# Substitutions in a nanobody against a DUF7480 domain protein

The target was a DUF7480 domain-containing protein from Enterobacterales.

Target sequence: MVIKRYSALFFRGLTVPFVFLLAGCPGKGDQLQLDETTQVKLVSDSICFRITNPQDYQPAIISINLRGTPPKKQGFIDNPSLSIRSEQLCIPPSFYQFADNGKYIVDFVLTSAGNVDEPRKFVVGVGIDHGQVYNFPLTDKEILRPYGSIEVSE

Starting nanobody, numbered sequentially: EVQLQASGGGFVQPGGSLRLSCAASGSLSRFFVIGWFRQAPGKEREFVSAIITVGRGTSYYADSVKGRFTISRDNSKNTVYLQMNSLRAEDTATYYCAPPGGFHYGEAEAYWGQGTQVTVSS

The predicted pose of the binder on its target:
Amino acid sequence: MVIKRYSALFFRGLTVPFVFLLAGCPGKGDQLQLDETTQVKLVSDSICFRITNPQDYQPAIISINLRGTPPKKQGFIDNPSLSIRSEQLCIPPSFYQFADNGKYIVDFVLTSAGNVDEPRKFVVGVGIDHGQVYNFPLTDKEILRPYGSIEVSE
Amino acid sequence: EVQLQASGGGFVQPGGSLRLSCAASGSLSRFFVIGWFRQAPGKEREFVSAIITVGRGTSYYADSVKGRFTISRDNSKNTVYLQMNSLRAEDTATYYCAPPGGFHYGEAEAYWGQGTQVTVSS
């Protein structure tokens, strides 16, 4: 068997990839702030959300709707009579009664007098099953998240 | 039920200006963020600009419009504006205002409406 030698030594195919580094500043525009999500649990008779690093943030808007409620029919409560205490935002039954066997999407906007340029938005899947409160995963249509960070469960 | 209505499009010469309006039928703050998007015939929809409707209201821009377009809001009128300066033929599109949603800009489909046509004729 005769293998034709050649001529790989004459070709230095090493120069082409460098051109793309000149165009490699990937600023396609500003990065939009993403939604946060968090854990939910039942504390006594209240549905409570863990708020990490709460600082002076307090809820300015809350929306509680059954999953699948059309966006334009969703209810909102401005300046809710709720507060963050001990890294929790709790919703007592006097504020809203979650139905058993219900699935809800709860979203809220937190604002801070000390951080006026940095409001925080949370979107949380809240399920109730025989009095047990659990999180359910949100779809890409329900929460704004980094690519690949959303888990969809059936 | 809260609605968003885009308006203010028209015909303009290259280098001209237009101001688009996005009027909400209720409080802007309920959307958290409102964006402008555009679509030219035969092209995919693209992000143009967005503003947070709570607090001081951080603004966001696509690179293709930075320095030429300015987004603003007037919460007393529940309206978001897009000032478009130094318009180019490439800016010709139907412009839509909507909140972003789950996939990058998410539930925009619920609010797209008819949009407003901007035509930059050479």
């Amino acid at each position: 068997m005769v293998i034709k030698r050649y001529s790989a030594l004459f070709f230095r195919g090493l120069t082409v990839p460098f051109v793309f580094l000149l165009a490699g500043c990937p600023g396609k525009g500003d990065q939009l702030q993403l939604d946060e999500t968090t854990q939910v649990k039942l504390v006594s008779d209240s549905i409570c959300f863990r708020i990490t690093n709460p600082q002076d943030y307090q809820p300015a808007i809350i929306s509680i709707n059954l999953r699948g409620t059309p966006p334009k029919k969703q209810g909102f409560i401005d300046n809710p009579s709720l507060s963050i205490r001990s890294e929790q935002l709790c919703i007592p039954p006097s504020f809203y009664q979650f139905a058993d066997n219900g699935k809800y999407i709860v979203d809220f906007v937190l604002t801070s007098a000390g951080n006026v340029d940095e409001p925080r938005k949370f979107v949380v899947g809240v399920g109730i099953d025989h009095g047990q409160v659990y999180n359910f995963p949100l779809t890409d249509k329900e929460i704004l998240r980094p690519y690949g960070s959303i888990e969809v469960s059936e | 039920e809260v609605q968003l209505q885009a308006s203010g499009g028209g015909f303009v010469q290259p280098g001209g200006s237009l101001r688009l309006s996005c009027a909400a039928s209720g409080s802007l703050s309920r959307f958290f963020v409102i964006g402008w998007f555009r679509q030219a015939p035969g092209k995919e929809r693209e992000f143009v600009s967005a503003i947070i409707t709570v607090g001081r209201g951080t603004s966001y821009y696509a690179d293709s419009v930075k320095g030429r377009f300015t987004i603003s809001r007037d919460n007393s009128k529940n309206t978001v504006y897009l000032q478009m300066n130094s318009l180019r033929a490439e800016d010709t599109a139907t412009y839509y205002c909507a909140p972003p949603g789950g996939f990058h800009y998410g539930e925009a489909e619920a609010y797209w409406g008819q949009g407003t046509q901007v035509t930059v004729s050479s």

All structures and binding outcomes here were computed rather than measured.

## Design 1: F32L/R56L

F32L/R56L sharply reduced predicted binding relative to the starting design, the initial incumbent. In CDR1, F32 had rested against target V109, P119 and K121. In CDR2, R56 had formed a salt bridge with target D117 and a backbone hydrogen bond with V116. The variant could not be placed reliably on the target. Losing the aromatic ring, the charge or both may have been responsible.

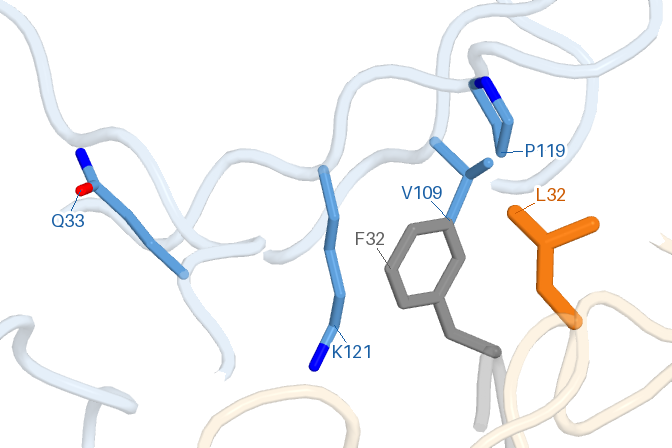
F32L beside target Q33, V109, P119 and K121, with the old side chain gray, the new one orange and target residues blue. Each close-up shows one of several predicted models, with close polar atoms joined by dashes; only those that persist from model to model count as bonds in the text.

## Design 2: Y111R

Y111R, in CDR3, was expected to hurt binding badly. The tyrosine had lain against target K72, whereas the arginine variant found no credible binding arrangement. Placing a positive charge beside a lysine probably introduced repulsion.

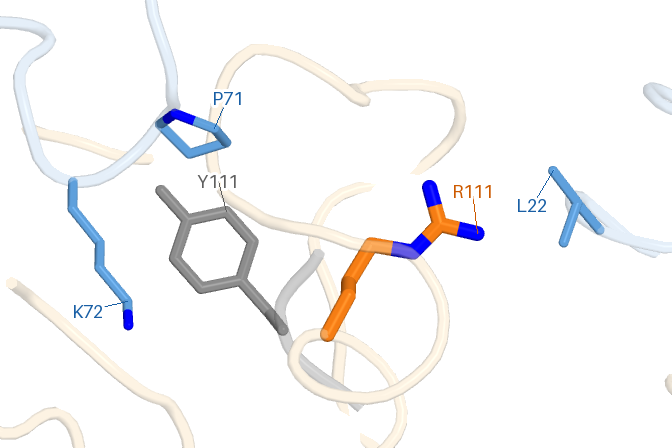
Y111R with target L22, P71 and K72.

## Design 3: F31Y

F31Y, in CDR1, underperformed the incumbent by a wide margin in silico. Neither ring touched the target consistently, but the nanobody moved, and its E1 and Y111 both lost hold of target K72. The contacts did not reveal why one added hydroxyl had such an effect.

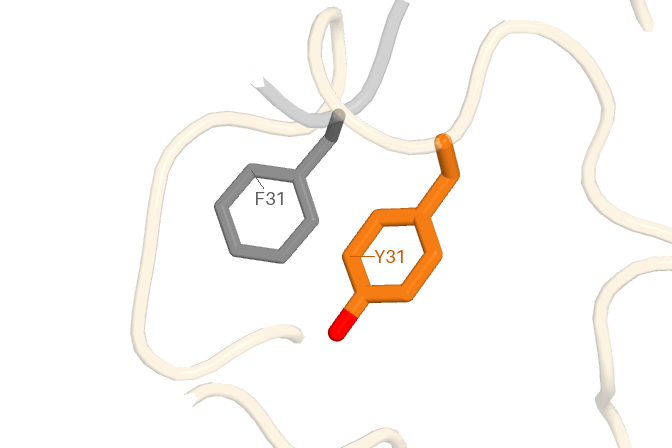
F31Y, with no target residue near enough to be drawn.

## Design 4: F103R

With F103R, in CDR3, predicted binding improved, and this design became the incumbent. The phenylalanine had grazed target K141, while the arginine only brushed target I143 and L144. The nanobody settled differently, bringing its framework D63 against target G29. A positive charge may suit the nearby acidic residues, target D140 and E142, but these faint contacts did not establish a cause.

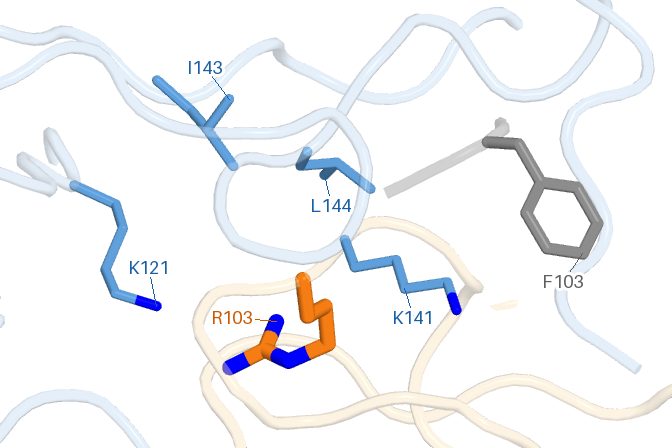
F103R near target K121, K141, I143 and L144, with the old binder overlaid on the new pose.

## Design 5: G102R

G102R was expected to reduce affinity and was not kept. This CDR3 glycine had skimmed target residues D140 through L144. Arginine reached target K141, E142 and L144 and formed a salt bridge with D35, but also approached the like charge of K121. Repulsion, or the loss of glycine's flexibility, may have outweighed the new contacts.

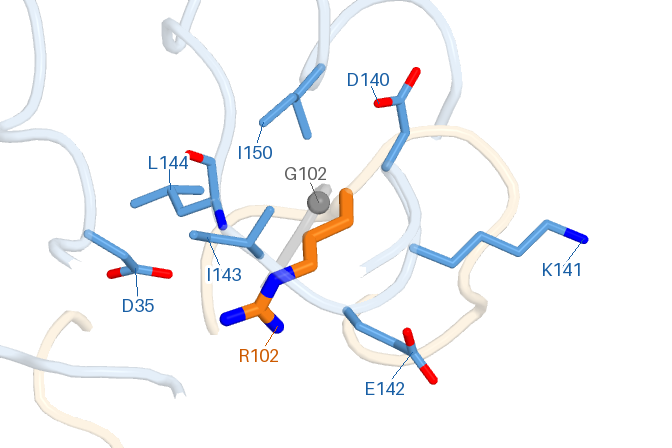
G102R with target D35 and the stretch from D140 to L144.

## Design 6: G102R/Y105W

G102R/Y105W was predicted to destabilize the complex. This time binder R102 paired with target D107 and hydrogen-bonded to the backbone of target E142, yet remained close to target K121. CDR3 position 105 made no lasting contact as either tyrosine or tryptophan, so the larger ring offered no evident compensation.

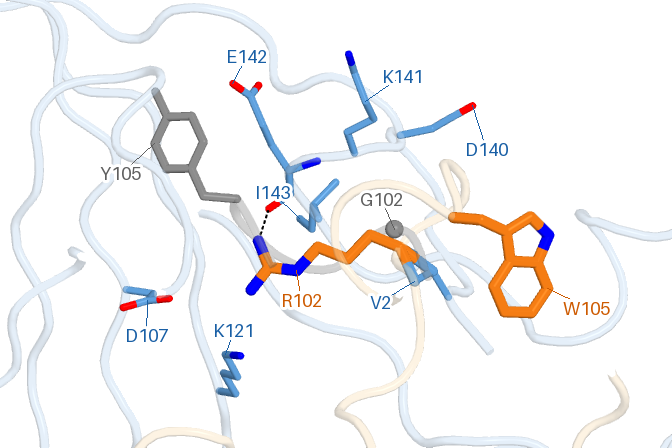
G102R/Y105W with target D107, K121, K141 and E142.

## Design 7: G102Y/E107Y

G102Y/E107Y, both in CDR3, underperformed the incumbent in silico. Binder Y102 leaned on target D140, and binder Y107 met target P71, which the glutamate had only grazed. The substitutions were not separated, but uncharged tyrosine had now joined arginine in a weaker design. That suggested a need for a small or flexible residue at 102, beyond any effect of charge.

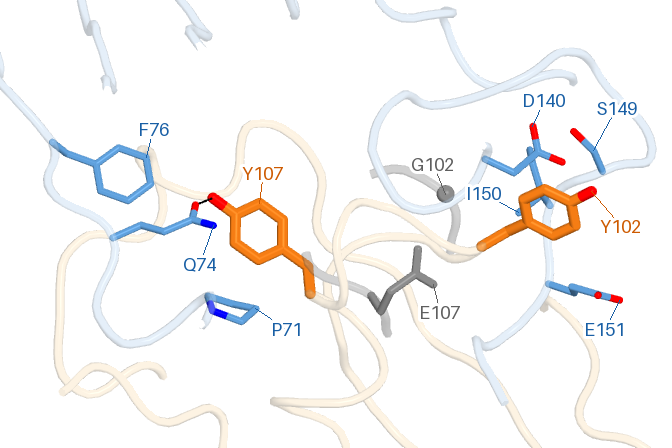
G102Y/E107Y with target P71, Q74, F76 and D140.

## Design 8: I52Q/G106D

I52Q/G106D was expected to enhance affinity and became the incumbent. In CDR2, isoleucine had only brushed target Q33 and P119, whereas glutamine hydrogen-bonded to Q33 and sat against P119. In CDR3, aspartate turned a glancing contact with target K141 into a salt bridge. As the nanobody moved, its S29 gained a hydrogen bond to target D78, and its R56 lost packing against target V116. Both new side chains complemented polar partners, so neither could be credited alone.

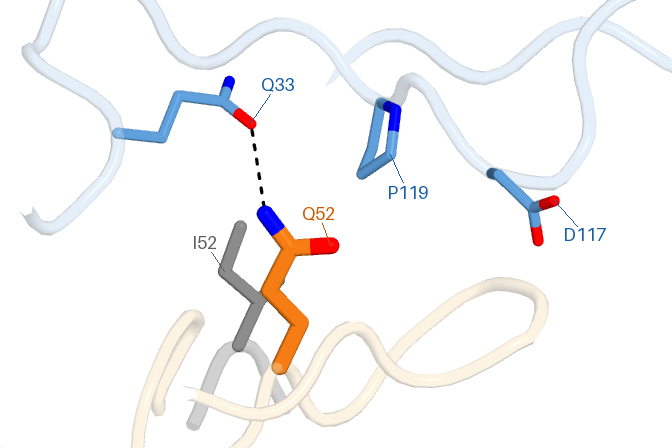
I52Q with target Q33, D117 and P119.

## Design 9: E107D/Y111E

Predicted binding was essentially unchanged by E107D/Y111E, and the incumbent stayed. The shorter acid at binder position 107 lost contact with target P71. Binder E111 made a backbone hydrogen bond to target K72, and binder W112 moved against that lysine, while binder S29, R30 and A110 each lost an interaction. Gains and losses may have cancelled. In this pairing, position 111 did not need an aromatic ring.

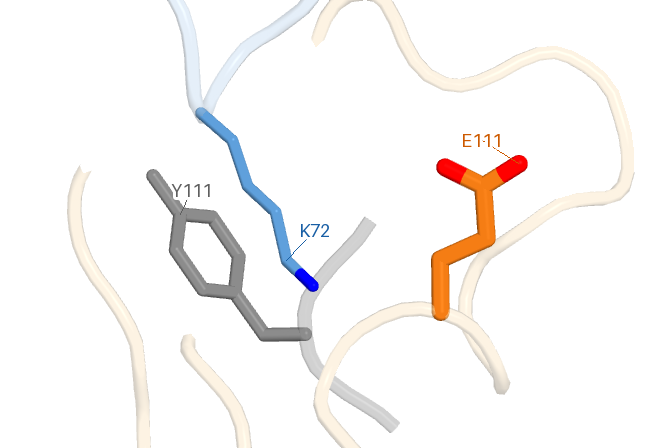
Y111E beside target K72, with the old binder superimposed on the new pose.

## Design 10: V54F/P100A

V54F/P100A outperformed the incumbent in silico and replaced it. In CDR2, valine had touched only target P119, but phenylalanine spanned target V109, T111 and P119. In CDR3, alanine retained little of proline's contact with target L32. In the adjusted complex, binder R103 gained a hydrogen bond to target Q74, while binder R30 lost its bonds to the backbone of target P71 and Q74. Broader coverage of a largely nonpolar patch was a plausible explanation, although removing proline may also have helped the loop settle.

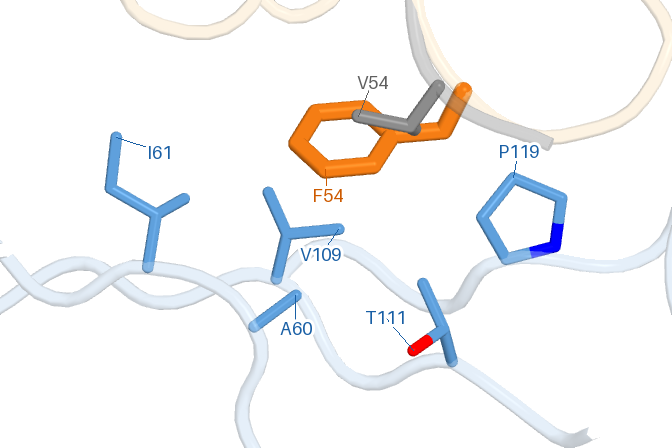
V54F with target A60, I61, V109, T111 and P119.

## Design 11: G101L/D106K

G101L/D106K, both in CDR3, was expected to hurt binding. The glycine had lightly touched target L32 and L144, and the aspartate had rested against target K141. Neither replacement kept a consistent contact. Binder R103 also gave up target Q74, D107 and E142, meeting Y147 instead. Leucine may have distorted the loop, or lysine may have been repelled by target K141.

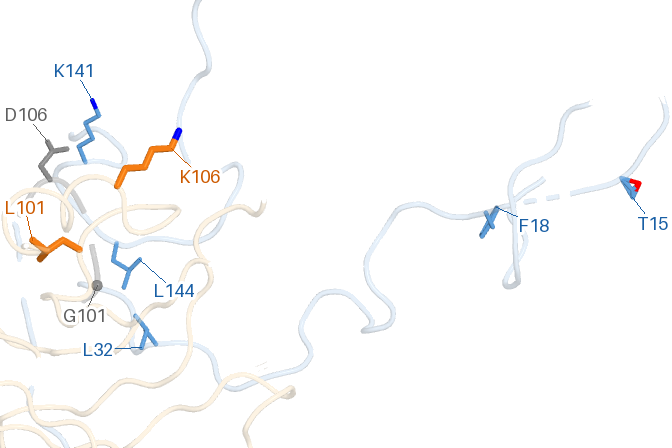
G101L/D106K with target L32, K141 and L144.

## Design 12: Y105T

Y105T left predicted binding about the same and was not adopted. The tyrosine had no persistent partner, and threonine merely grazed target K141. This side chain appeared to contribute little to the interface.

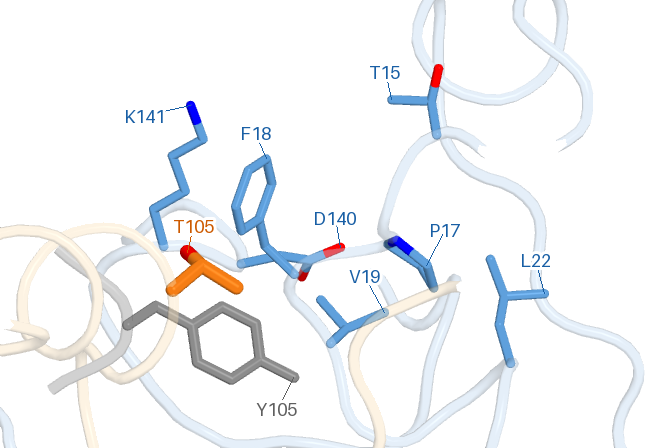
Y105T with target T15, F18, D140 and K141.

## Design 13: E107D

On its own, E107D performed on a par with the incumbent in silico. Both acids lay against target P71 despite some movement of the nanobody, suggesting that this contact tolerated a shorter side chain.

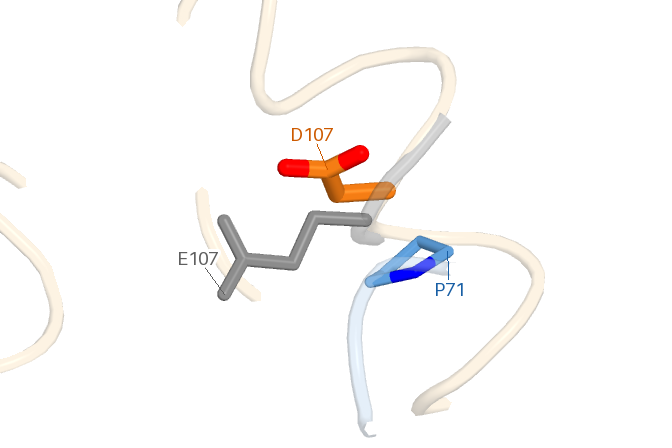
E107D beside target P71.

## Design 14: R56K/Y105F

R56K/Y105F was expected neither to help nor to hurt. Binder K56 preserved the packing and backbone hydrogen bond with target D117, though not arginine's salt bridge. Binder F105 stayed as uninvolved as the tyrosine, and binder R103 slipped off target E142. The salt bridge at position 56 thus seemed dispensable in this setting.

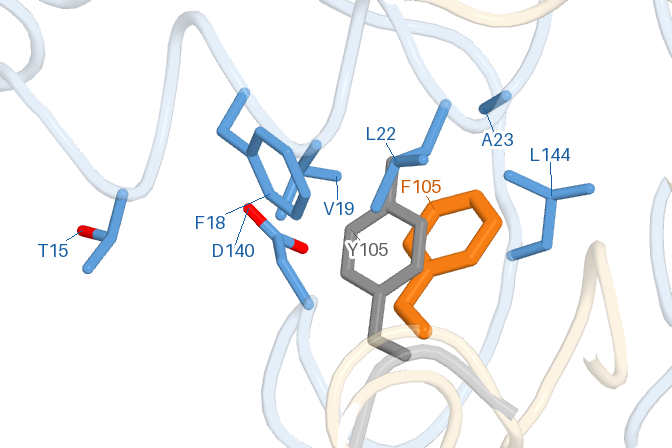
Y105F with target F18, L22, D140 and L144.

## Design 15: R56K/D106S

Expected affinity held level with R56K/D106S. Binder K56 again kept its hold on target D117 without a salt bridge. Binder S106 stayed against target K141 and hydrogen-bonded to its backbone, suggesting that a small polar residue could stand in for the acid.

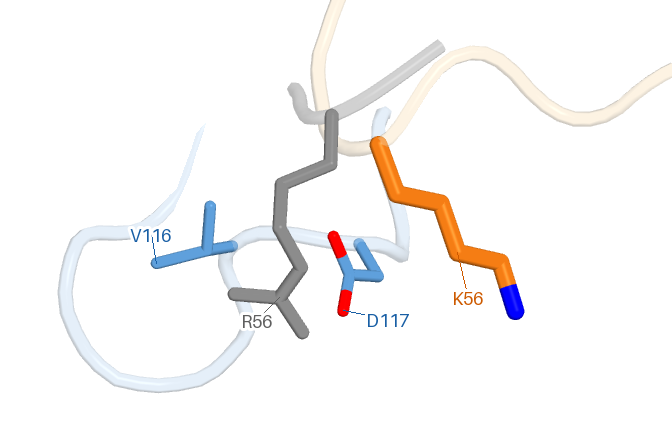
R56K with target V116 and D117.

## Design 16: D106E

D106E was predicted to leave the stability of the complex much as it was. Aspartate had sat against target K141, while the longer glutamate only skimmed K141 and P71. Close packing here was apparently not essential, at least with the negative charge retained.

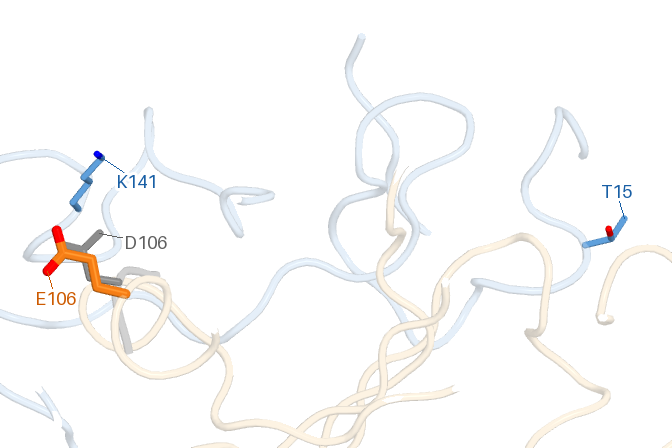
D106E with target T15 and K141.

## Design 17: Y111R

Y111R, now made in the incumbent from design 10, reduced predicted binding. Arginine lost the tyrosine's contact with target K72, and neighboring binder A110 came away from target P71 and K72. Since glutamate had been tolerated at 111 alongside E107D, the positive charge was a likelier cause than the missing ring.

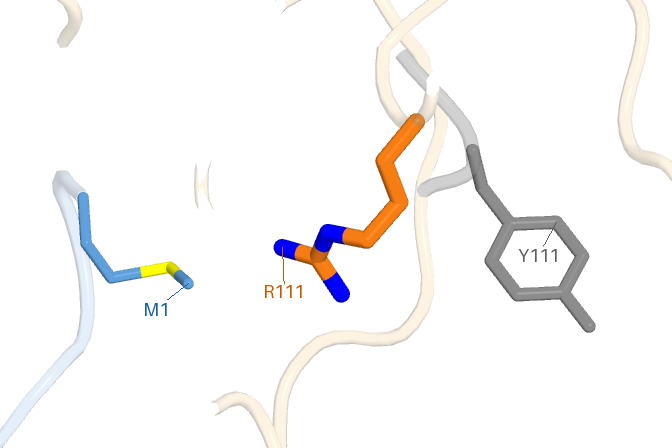
Y111R with target M1, the old binder overlaid on the new pose.

## Design 18: F54K/R103A

F54K/R103A was expected to reduce affinity and was discarded. Binder K54 kept target P119 but lost V109 and T111. Binder A103 made only faint contacts, forfeiting arginine's hydrogen bond to target Q74, salt bridge with target D107 and packing against target E142. Either loss could have accounted for the decline.

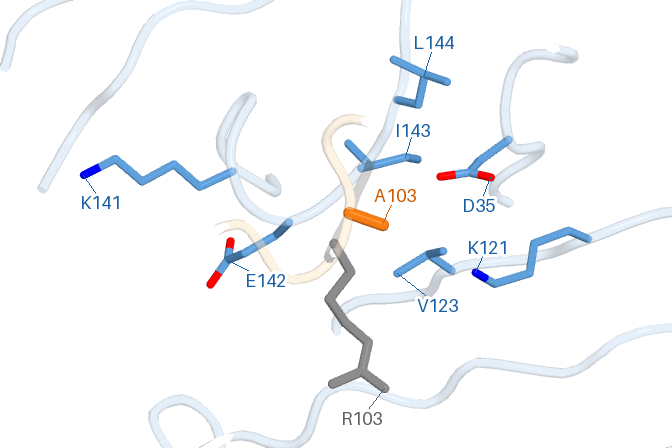
R103A with target D35, K121, K141, E142 and I143.

## The best design

Design 10 was the best overall, carrying I52Q/V54F/P100A/F103R/G106D. Its predicted binding was far better than that of the starting nanobody, and its interface was modelled with confidence.

Final sequence: EVQLQASGGGFVQPGGSLRLSCAASGSLSRFFVIGWFRQAPGKEREFVSAIQTFGRGTSYYADSVKGRFTISRDNSKNTVYLQMNSLRAEDTATYYCAPAGGRHYDEAEAYWGQGTQVTVSS

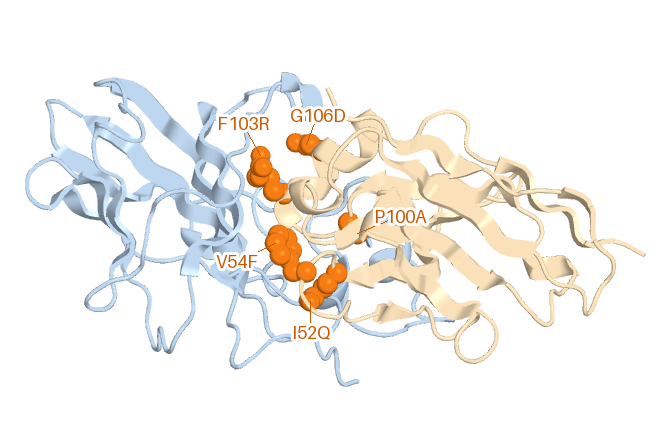
The final complex, with the target pale blue, the binder pale orange and side chains that differ from the start as orange spheres.

## What this target wants from a binder

The predictions favored aromatic side chains at binder positions 32 and 54, covering the target surface around V109 and P119, and a hydrogen-bonding glutamine at 52 facing target Q33. The evidence for each came from paired substitutions. Arginine at binder 103, the only gain isolated by a single substitution, ultimately engaged target Q74, D107 and E142.

Binder position 56 accepted arginine or lysine against target D117, and 106 accepted an acid or serine near target K141. Either acid served at binder 107, and 105 tolerated varied side chains. Framework residues Y60, Y61, D63 and K66 held the target loop from K28 to L32 in both the starting and final models, but were never varied.

The predictions disfavored arginine at binder 111 beside target K72, tyrosine at 31, and bulky replacements for G102. Leucine at 101 combined with lysine at 106 also fared worse, as did leucines at both 32 and 56. Overall, the models favored nonpolar coverage around target P119, well-matched polar partners nearby, and a CDR3 that kept its glycines at 101 and 102.